Scientist: The target, E3 SUMO-protein ligase RanBP2 or possibly one domain of it, reads: MSAEARIEALNKMMAAHPDDPRPRFGLALEYEKAERWEDAAQTLRDYLARADDEGNAWGRLGVALRHLGRHEEAADAYRRGIEAATRHGHPTMAGEFEDILDDF

The starting nanobody reads: QVQLQESGGGLVQPGGSLRLSCAASGFTSSRGVMSWVRQAPGEGREWVSSILLRDGYTWYADSVKGRFTIARDNVKNTLYLLMDSLKSDDTAVYYCAKLVVRRGEPPEIYWGQGTQVTVSS

Folding the sequences together gives this model.
Amino acid sequence: MSAEARIEALNKMMAAHPDDPRPRFGLALEYEKAERWEDAAQTLRDYLARADDEGNAWGRLGVALRHLGRHEEAADAYRRGIEAATRHGHPTMAGEFEDILDDF
Amino acid sequence: QVQLQESGGGLVQPGGSLRLSCAASGFTSSRGVMSWVRQAPGEGREWVSSILLRDGYTWYADSVKGRFTIARDNVKNTLYLLMDSLKSDDTAVYYCAKLVVRRGEPPEIYWGQGTQVTVSS
């Protein structure tokens, strides 16, 4: 119930501010909490199409795709996460994604 | 010790081409990222291109896409940046950077000293 209310509010914010990527990131987090992995993955892809992510959303997309059993797409998300994290000066995050890929 | 040494910079006319090289020594790994980053006078660093060491996936800044090519020679442990259709806006010091990732250790970023590229009419 309260998760549904938050999701509805975020959808209204997206409708009011269609060019703002931030409600999409918030929506993806709500879908993650609800274990709605397909909705989370789609919302994260929409976010990533509109924002210069520093790696965090790529990593979250990887997690969602792993839950869906879409392992090659998950690996691609982690690769993109390594690049973004490195470019944005987040070497620890890039290293974490490297470690995840080693375990594939 | 880990060292990165750039070379191949110089003075070139607009529309010209250059190939930059970055020789890496003192460390080898199939993990991490190698990148080219540039800095024009009085400006911050601007990322140019990266290659993922694990599988060779490449990325480019929009400002250079279609004009620049990043490539790696694994045998020589050398990174290249092939620059075509050079513009005055490409004038900068170009740095090679390597993110070194070892399992169970903090990642480290290493930088070269840079090579000057000047595009002048």

Where do they meet?

Colleague: On a mostly helical target surface running from Arg79 to Asp102. Binder Arg31, Arg54 and Arg103 face the target's acidic Glu98, Asp99 and Asp102, while binder Asp55 pairs with target Arg79. Hydrophobic binder residues cover target Ile82, Thr86 and Pro91. Numbering is sequential along each chain and follows no antibody scheme. All structures and outcomes here are computational estimates, and none has been measured.

Scientist: What happens in the first round, with p.Arg31Gly and p.Arg103Ser?

Colleague: The variant ranks far lower than the start. In CDR1, Arg31 forms salt bridges to target Asp99 and Asp102, and in CDR3, Arg103 also pairs with that Asp102. Glycine only grazes target Glu98 and serine makes no lasting contact, so lost charge pairing is the likely cost.

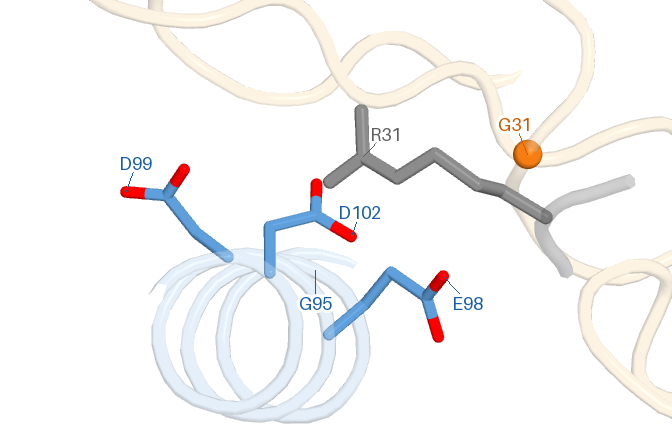
The p.Arg31Gly edit near target Glu98, Asp99 and Asp102, with the old side chain gray, the new orange and the target blue. The close-ups each come from a single predicted structure, whose polar contacts are dashed; the text counts only contacts that most of the models share.

Scientist: And p.Ser30Asn with p.Ile109Tyr?

Colleague: That ranks higher and becomes the working design. Position 30 in CDR1 has no stable contact either way. In CDR3, Ile109 only brushes target Pro91, whereas tyrosine rests against it and hydrogen-bonds to the target's Thr86 backbone. That plausibly explains the gain, though neither edit is tested alone.

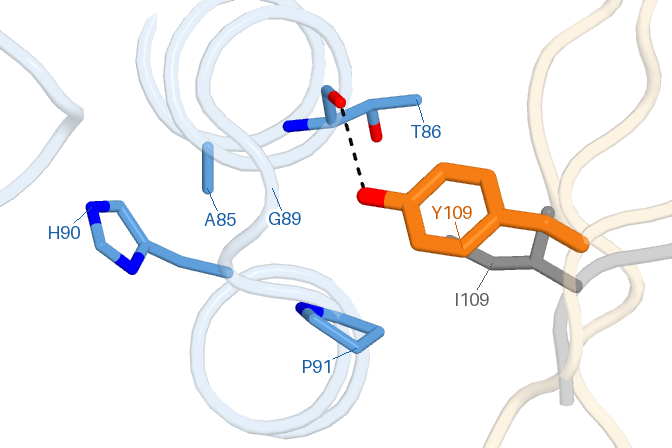
The p.Ile109Tyr edit beside target Thr86 and Pro91.

Scientist: What about p.Leu52Phe and p.Arg54Phe in CDR2?

Colleague: They rank far worse, and the binder cannot be placed reliably. Leu52 normally lies against target Arg79 and Ile82, while Arg54 forms salt bridges to target Glu98 and Asp102. Phenylalanine cannot replace that charge, and its ring may crowd position 52.

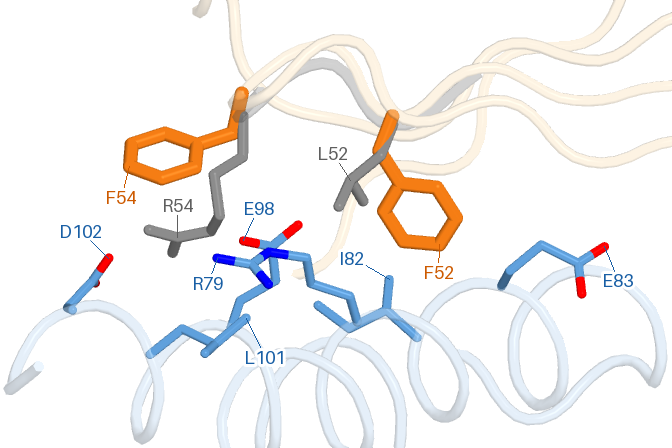
The p.Leu52Phe and p.Arg54Phe variant laid onto the earlier pose, near target Arg79, Ile82, Glu98 and Asp102.

Scientist: How does p.Val33Trp with p.Arg54Ile fare?

Colleague: It underperforms badly in silico and adopts a different pose. Val33 in CDR1 touches target Thr86, but tryptophan meets target Arg66, His71 and Phe104 instead. Ile54 contacts target Asp103, with the arginine's salt bridges gone. Added bulk and lost charge may both disfavor the original arrangement.

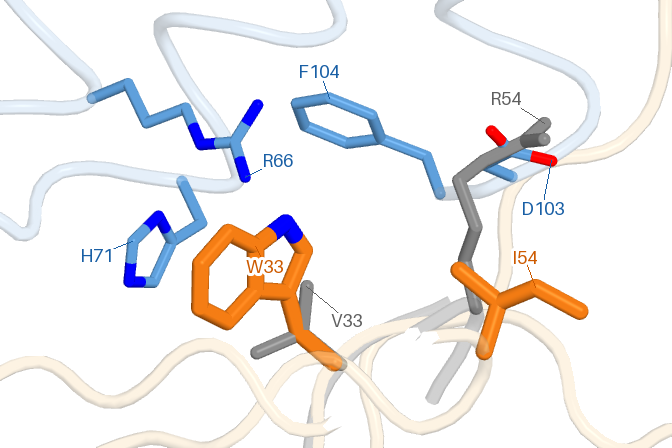
The p.Val33Trp and p.Arg54Ile edits near target Arg66, His71, Asp103 and Phe104, with the old binder laid onto the new pose.

Scientist: Suppose the edits are p.Leu52Arg and p.Asp55Arg?

Colleague: The design ranks much lower, and its pose shifts. Arg52 pairs with target Glu98 and Asp102, leaving the leucine's patch. Position 55 trades its salt bridge with target Arg79 for a hydrogen bond to the target's Phe104 backbone. Positive charges probably sit poorly opposite that target arginine.

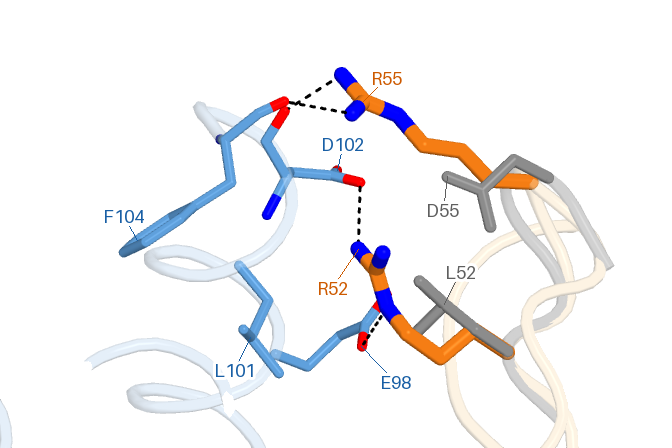
The p.Leu52Arg and p.Asp55Arg edits near target Glu98, Asp102 and Phe104, with the old binder laid onto the new pose.

Scientist: What do p.Arg31Tyr and p.Pro107Leu give?

Colleague: A far lower ranking, with no dependable pose. Tyrosine cannot reproduce Arg31's salt bridges, and leucine replaces a CDR3 proline that rests on target Pro91. Lost charge or a looser loop could be responsible.

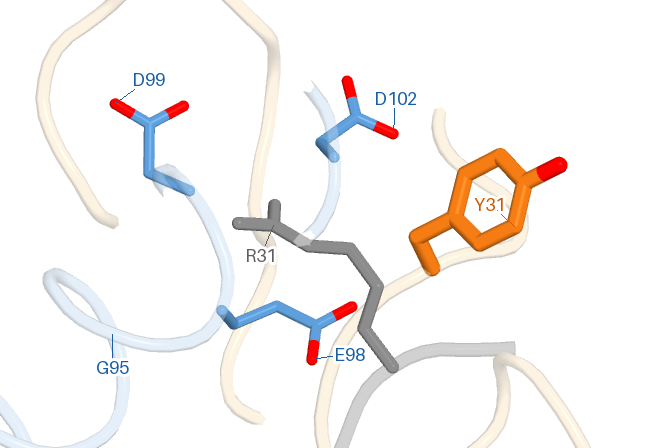
The p.Arg31Tyr edit near target Glu98, Asp99 and Asp102.

Scientist: And a round with p.Asp55Ile and p.Tyr109Phe?

Colleague: It ranks far worse. Isoleucine gives up the salt bridge to target Arg79. Phenylalanine still meets target Pro91 but lacks the hydroxyl to bond with target Thr86. Binder Arg31 and Gly32 also lose contacts with target Glu98, suggesting that the disturbance spreads.

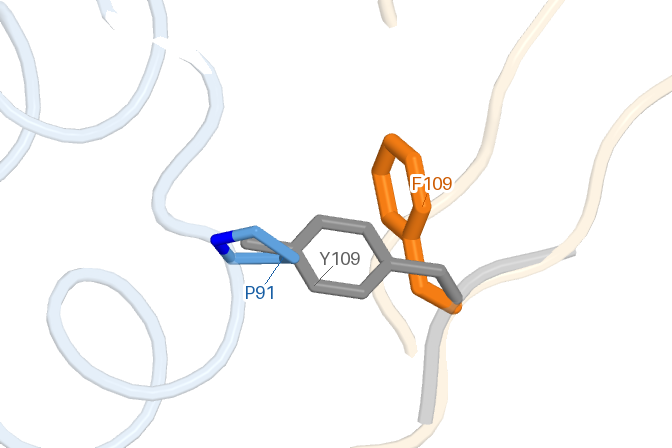
The p.Tyr109Phe edit beside target Pro91, with the old binder laid onto the new pose.

Scientist: How about p.Val33Ser with p.Tyr109Ile?

Colleague: That ranks about level, so the working design stays. Ser33 scarcely reaches target Thr86. Ile109 loses the hydrogen bond but lies against target Thr86 and Pro91, and binder Leu99 picks up target Ala94. The new packing may offset the losses.

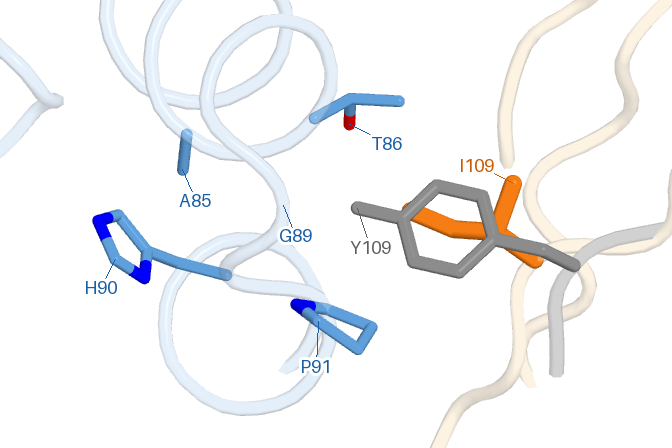
The p.Tyr109Ile edit beside target Thr86 and Pro91.

Scientist: What follows from p.Val101Arg and p.Tyr109Val?

Colleague: The pair ranks far lower. In CDR3, Val101 touches target Glu98, while arginine forms a salt bridge to target Asp99 and bonds to the target's Thr92 backbone. However, Val109 has no lasting contact, and the bridges from binder Arg54 to target Glu98 and binder Arg103 to target Asp102 disappear. The new contacts apparently fail to compensate.

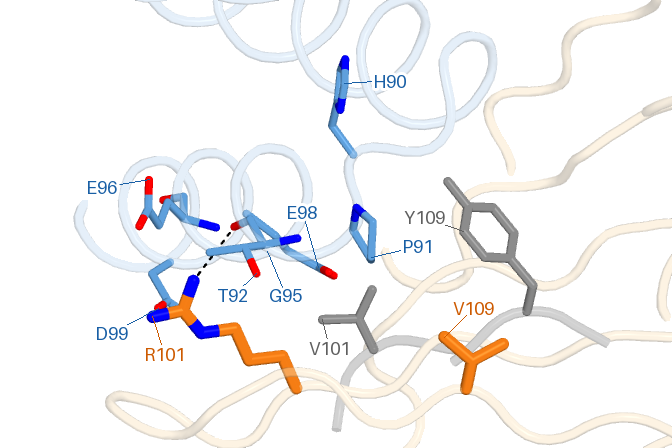
The p.Val101Arg and p.Tyr109Val edits near target Pro91, Thr92, Glu98 and Asp99.

Scientist: And p.Leu99Gln with p.Arg103Asn, both in CDR3?

Colleague: They underperform in silico. Leu99 covers target Thr86 and Pro91, while glutamine keeps only the proline. Asn103 makes a backbone hydrogen bond with target Asp99 in place of the salt bridge to target Asp102. Reduced hydrophobic cover and lost charge may both matter.

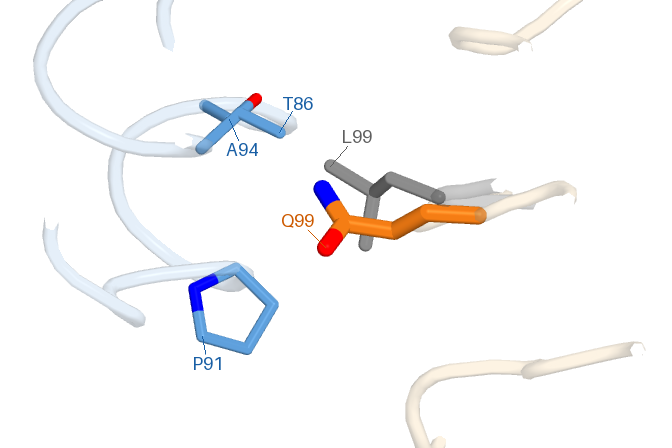
The p.Leu99Gln edit near target Thr86, Pro91 and Ala94.

Scientist: Where do p.Asp55Asn and p.Tyr109Leu land?

Colleague: They rank lower than the working design. Asparagine resembles aspartate in shape but is neutral, and hardly engages target Arg79. Leu109 retains target Pro91 without the hydrogen bond to target Thr86. Either missing polar interaction could contribute.

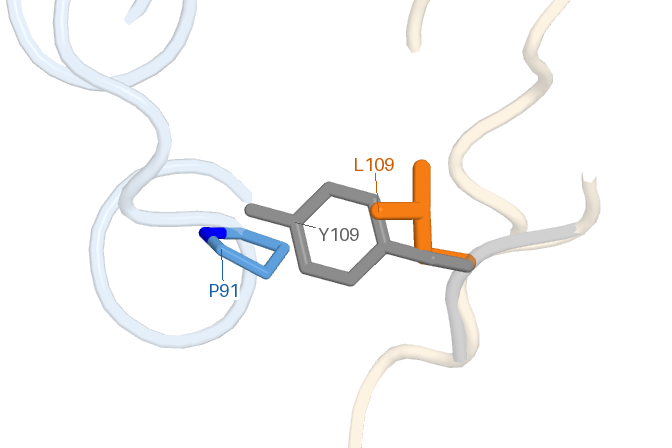
The p.Tyr109Leu edit beside target Pro91, with the old binder laid onto the new pose.

Scientist: What about p.Arg31Thr together with p.Asp55Ile?

Colleague: That ranks much worse, and no trustworthy pose emerges. The edits remove charged partners for target Asp99 and Asp102 at one end of the site and target Arg79 at the other, which probably help orient the binder.

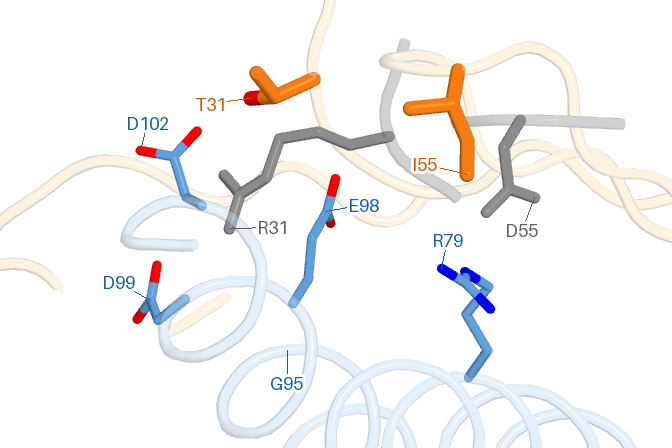
The p.Arg31Thr and p.Asp55Ile edits with target Arg79, Asp99 and Asp102.

Scientist: How do p.Thr58Leu and p.Val101Ile fare?

Colleague: They outperform the working design in silico, and both carry forward. Position 58 in CDR2 makes no stable contact before or after. Ile101 keeps valine's contact with target Glu98 and adds target Ala94 and Gly95, whose small size may leave room for the extra carbon. Binder framework Trp47 also gains a hydrogen bond to the target's Arg87 backbone. Closer packing is a reasonable explanation, but the credit cannot be divided.

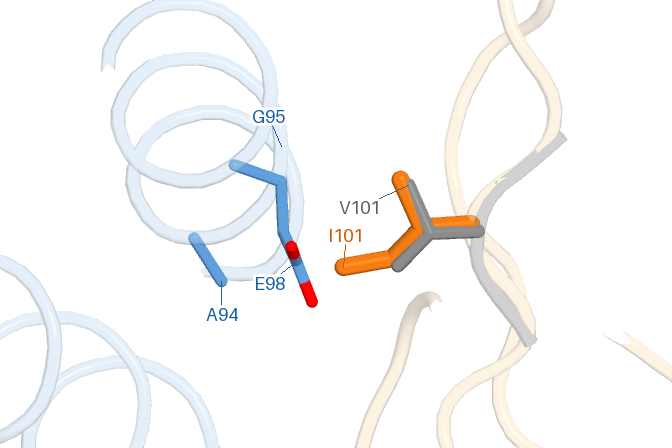
The p.Val101Ile edit near target Ala94, Gly95 and Glu98.

Scientist: And p.Pro107Met with p.Tyr109Trp?

Colleague: The variant ranks far lower than the new working design. Met107 keeps proline's contacts with target Pro91 and Thr92 and adds target Gly95. Trp109 touches target Thr86 but loses both the hydrogen bond and target Pro91, while binder Trp47 loses its new bond. The larger side chains may unsettle the fit.

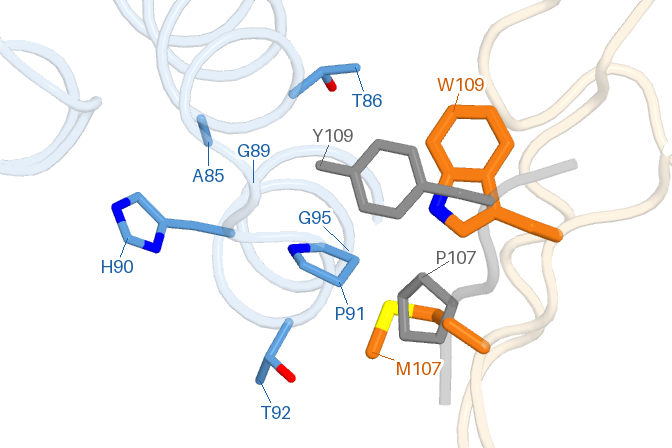
The p.Pro107Met and p.Tyr109Trp edits near target Thr86, Pro91, Thr92 and Gly95.

Scientist: What comes of p.Arg31Thr and p.Leu99Ile?

Colleague: They rank far worse, leaving the pose uncertain. Threonine removes Arg31's charge, and isoleucine branches nearer the backbone, which might alter how position 99 covers target Thr86 and Pro91. There are no reliable new contacts to confirm either idea.

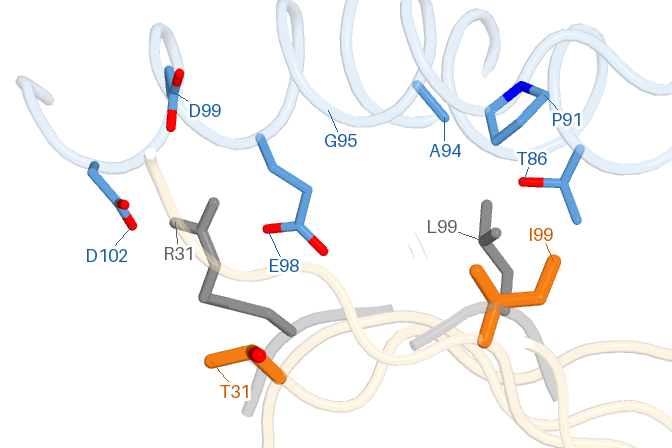
The p.Leu99Ile and p.Arg31Thr edits with target Thr86, Pro91, Asp99 and Asp102.

Scientist: What if p.Val33Ser and p.Tyr109Ile are applied to this working design?

Colleague: Here they rank far lower. Ser33 again only skims target Thr86, but now Ile109 holds no stable contact, where tyrosine engages target Thr86 and Pro91. The compensating packing seen earlier is absent, although the contacts do not show why. A pair that is neutral in one background can be costly in another.

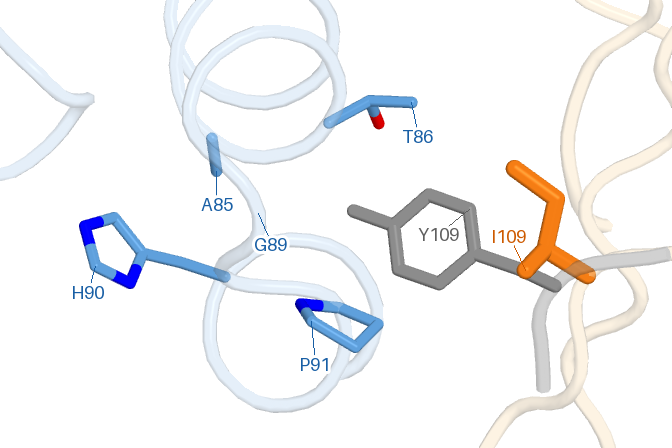
The p.Tyr109Ile edit with target Thr86, His90 and Pro91.

Scientist: Which design ranks best overall?

Colleague: The one carrying p.Ser30Asn, p.Thr58Leu, p.Val101Ile and p.Tyr109 in place of the original isoleucine. It ranks far higher than the start, has a confidently predicted interface, and reads: QVQLQESGGGLVQPGGSLRLSCAASGFTSNRGVMSWVRQAPGEGREWVSSILLRDGYLWYADSVKGRFTIARDNVKNTLYLLMDSLKSDDTAVYYCAKLVIRRGEPPEYYWGQGTQVTVSS

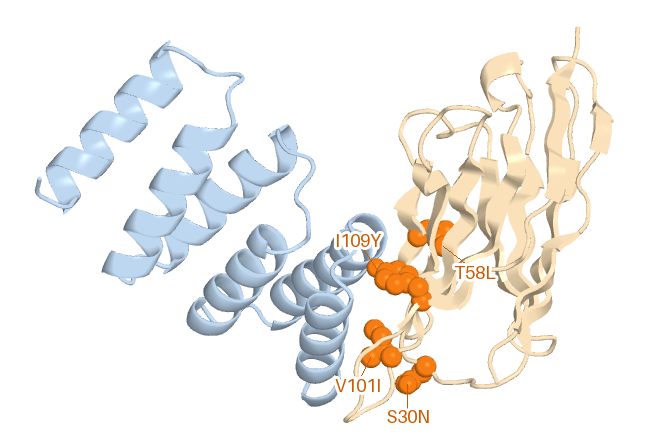
The whole final complex, with the target pale blue, the binder pale orange and side chains that differ from the start as orange spheres.

Scientist: So what does this target want from a binder?

Colleague: The predictions favor matched charges around closely fitted packing, though paired edits leave each position's share uncertain. Binder arginines at 31, 54 and 103 suit the target's acidic patch, and aspartate at 55 suits target Arg79. For packing, the predictions favor binder Val33, Leu52, Leu99, Ile101 and Pro107, alongside the unedited aromatics Trp47, Tyr57 and Trp59. Tyrosine at 109 offers both a ring for target Pro91 and a hydroxyl for the target's Thr86 backbone. They disfavor removing those charges, adding arginine at 52, 55 or 101, and putting larger rings at 33, 52 or 109.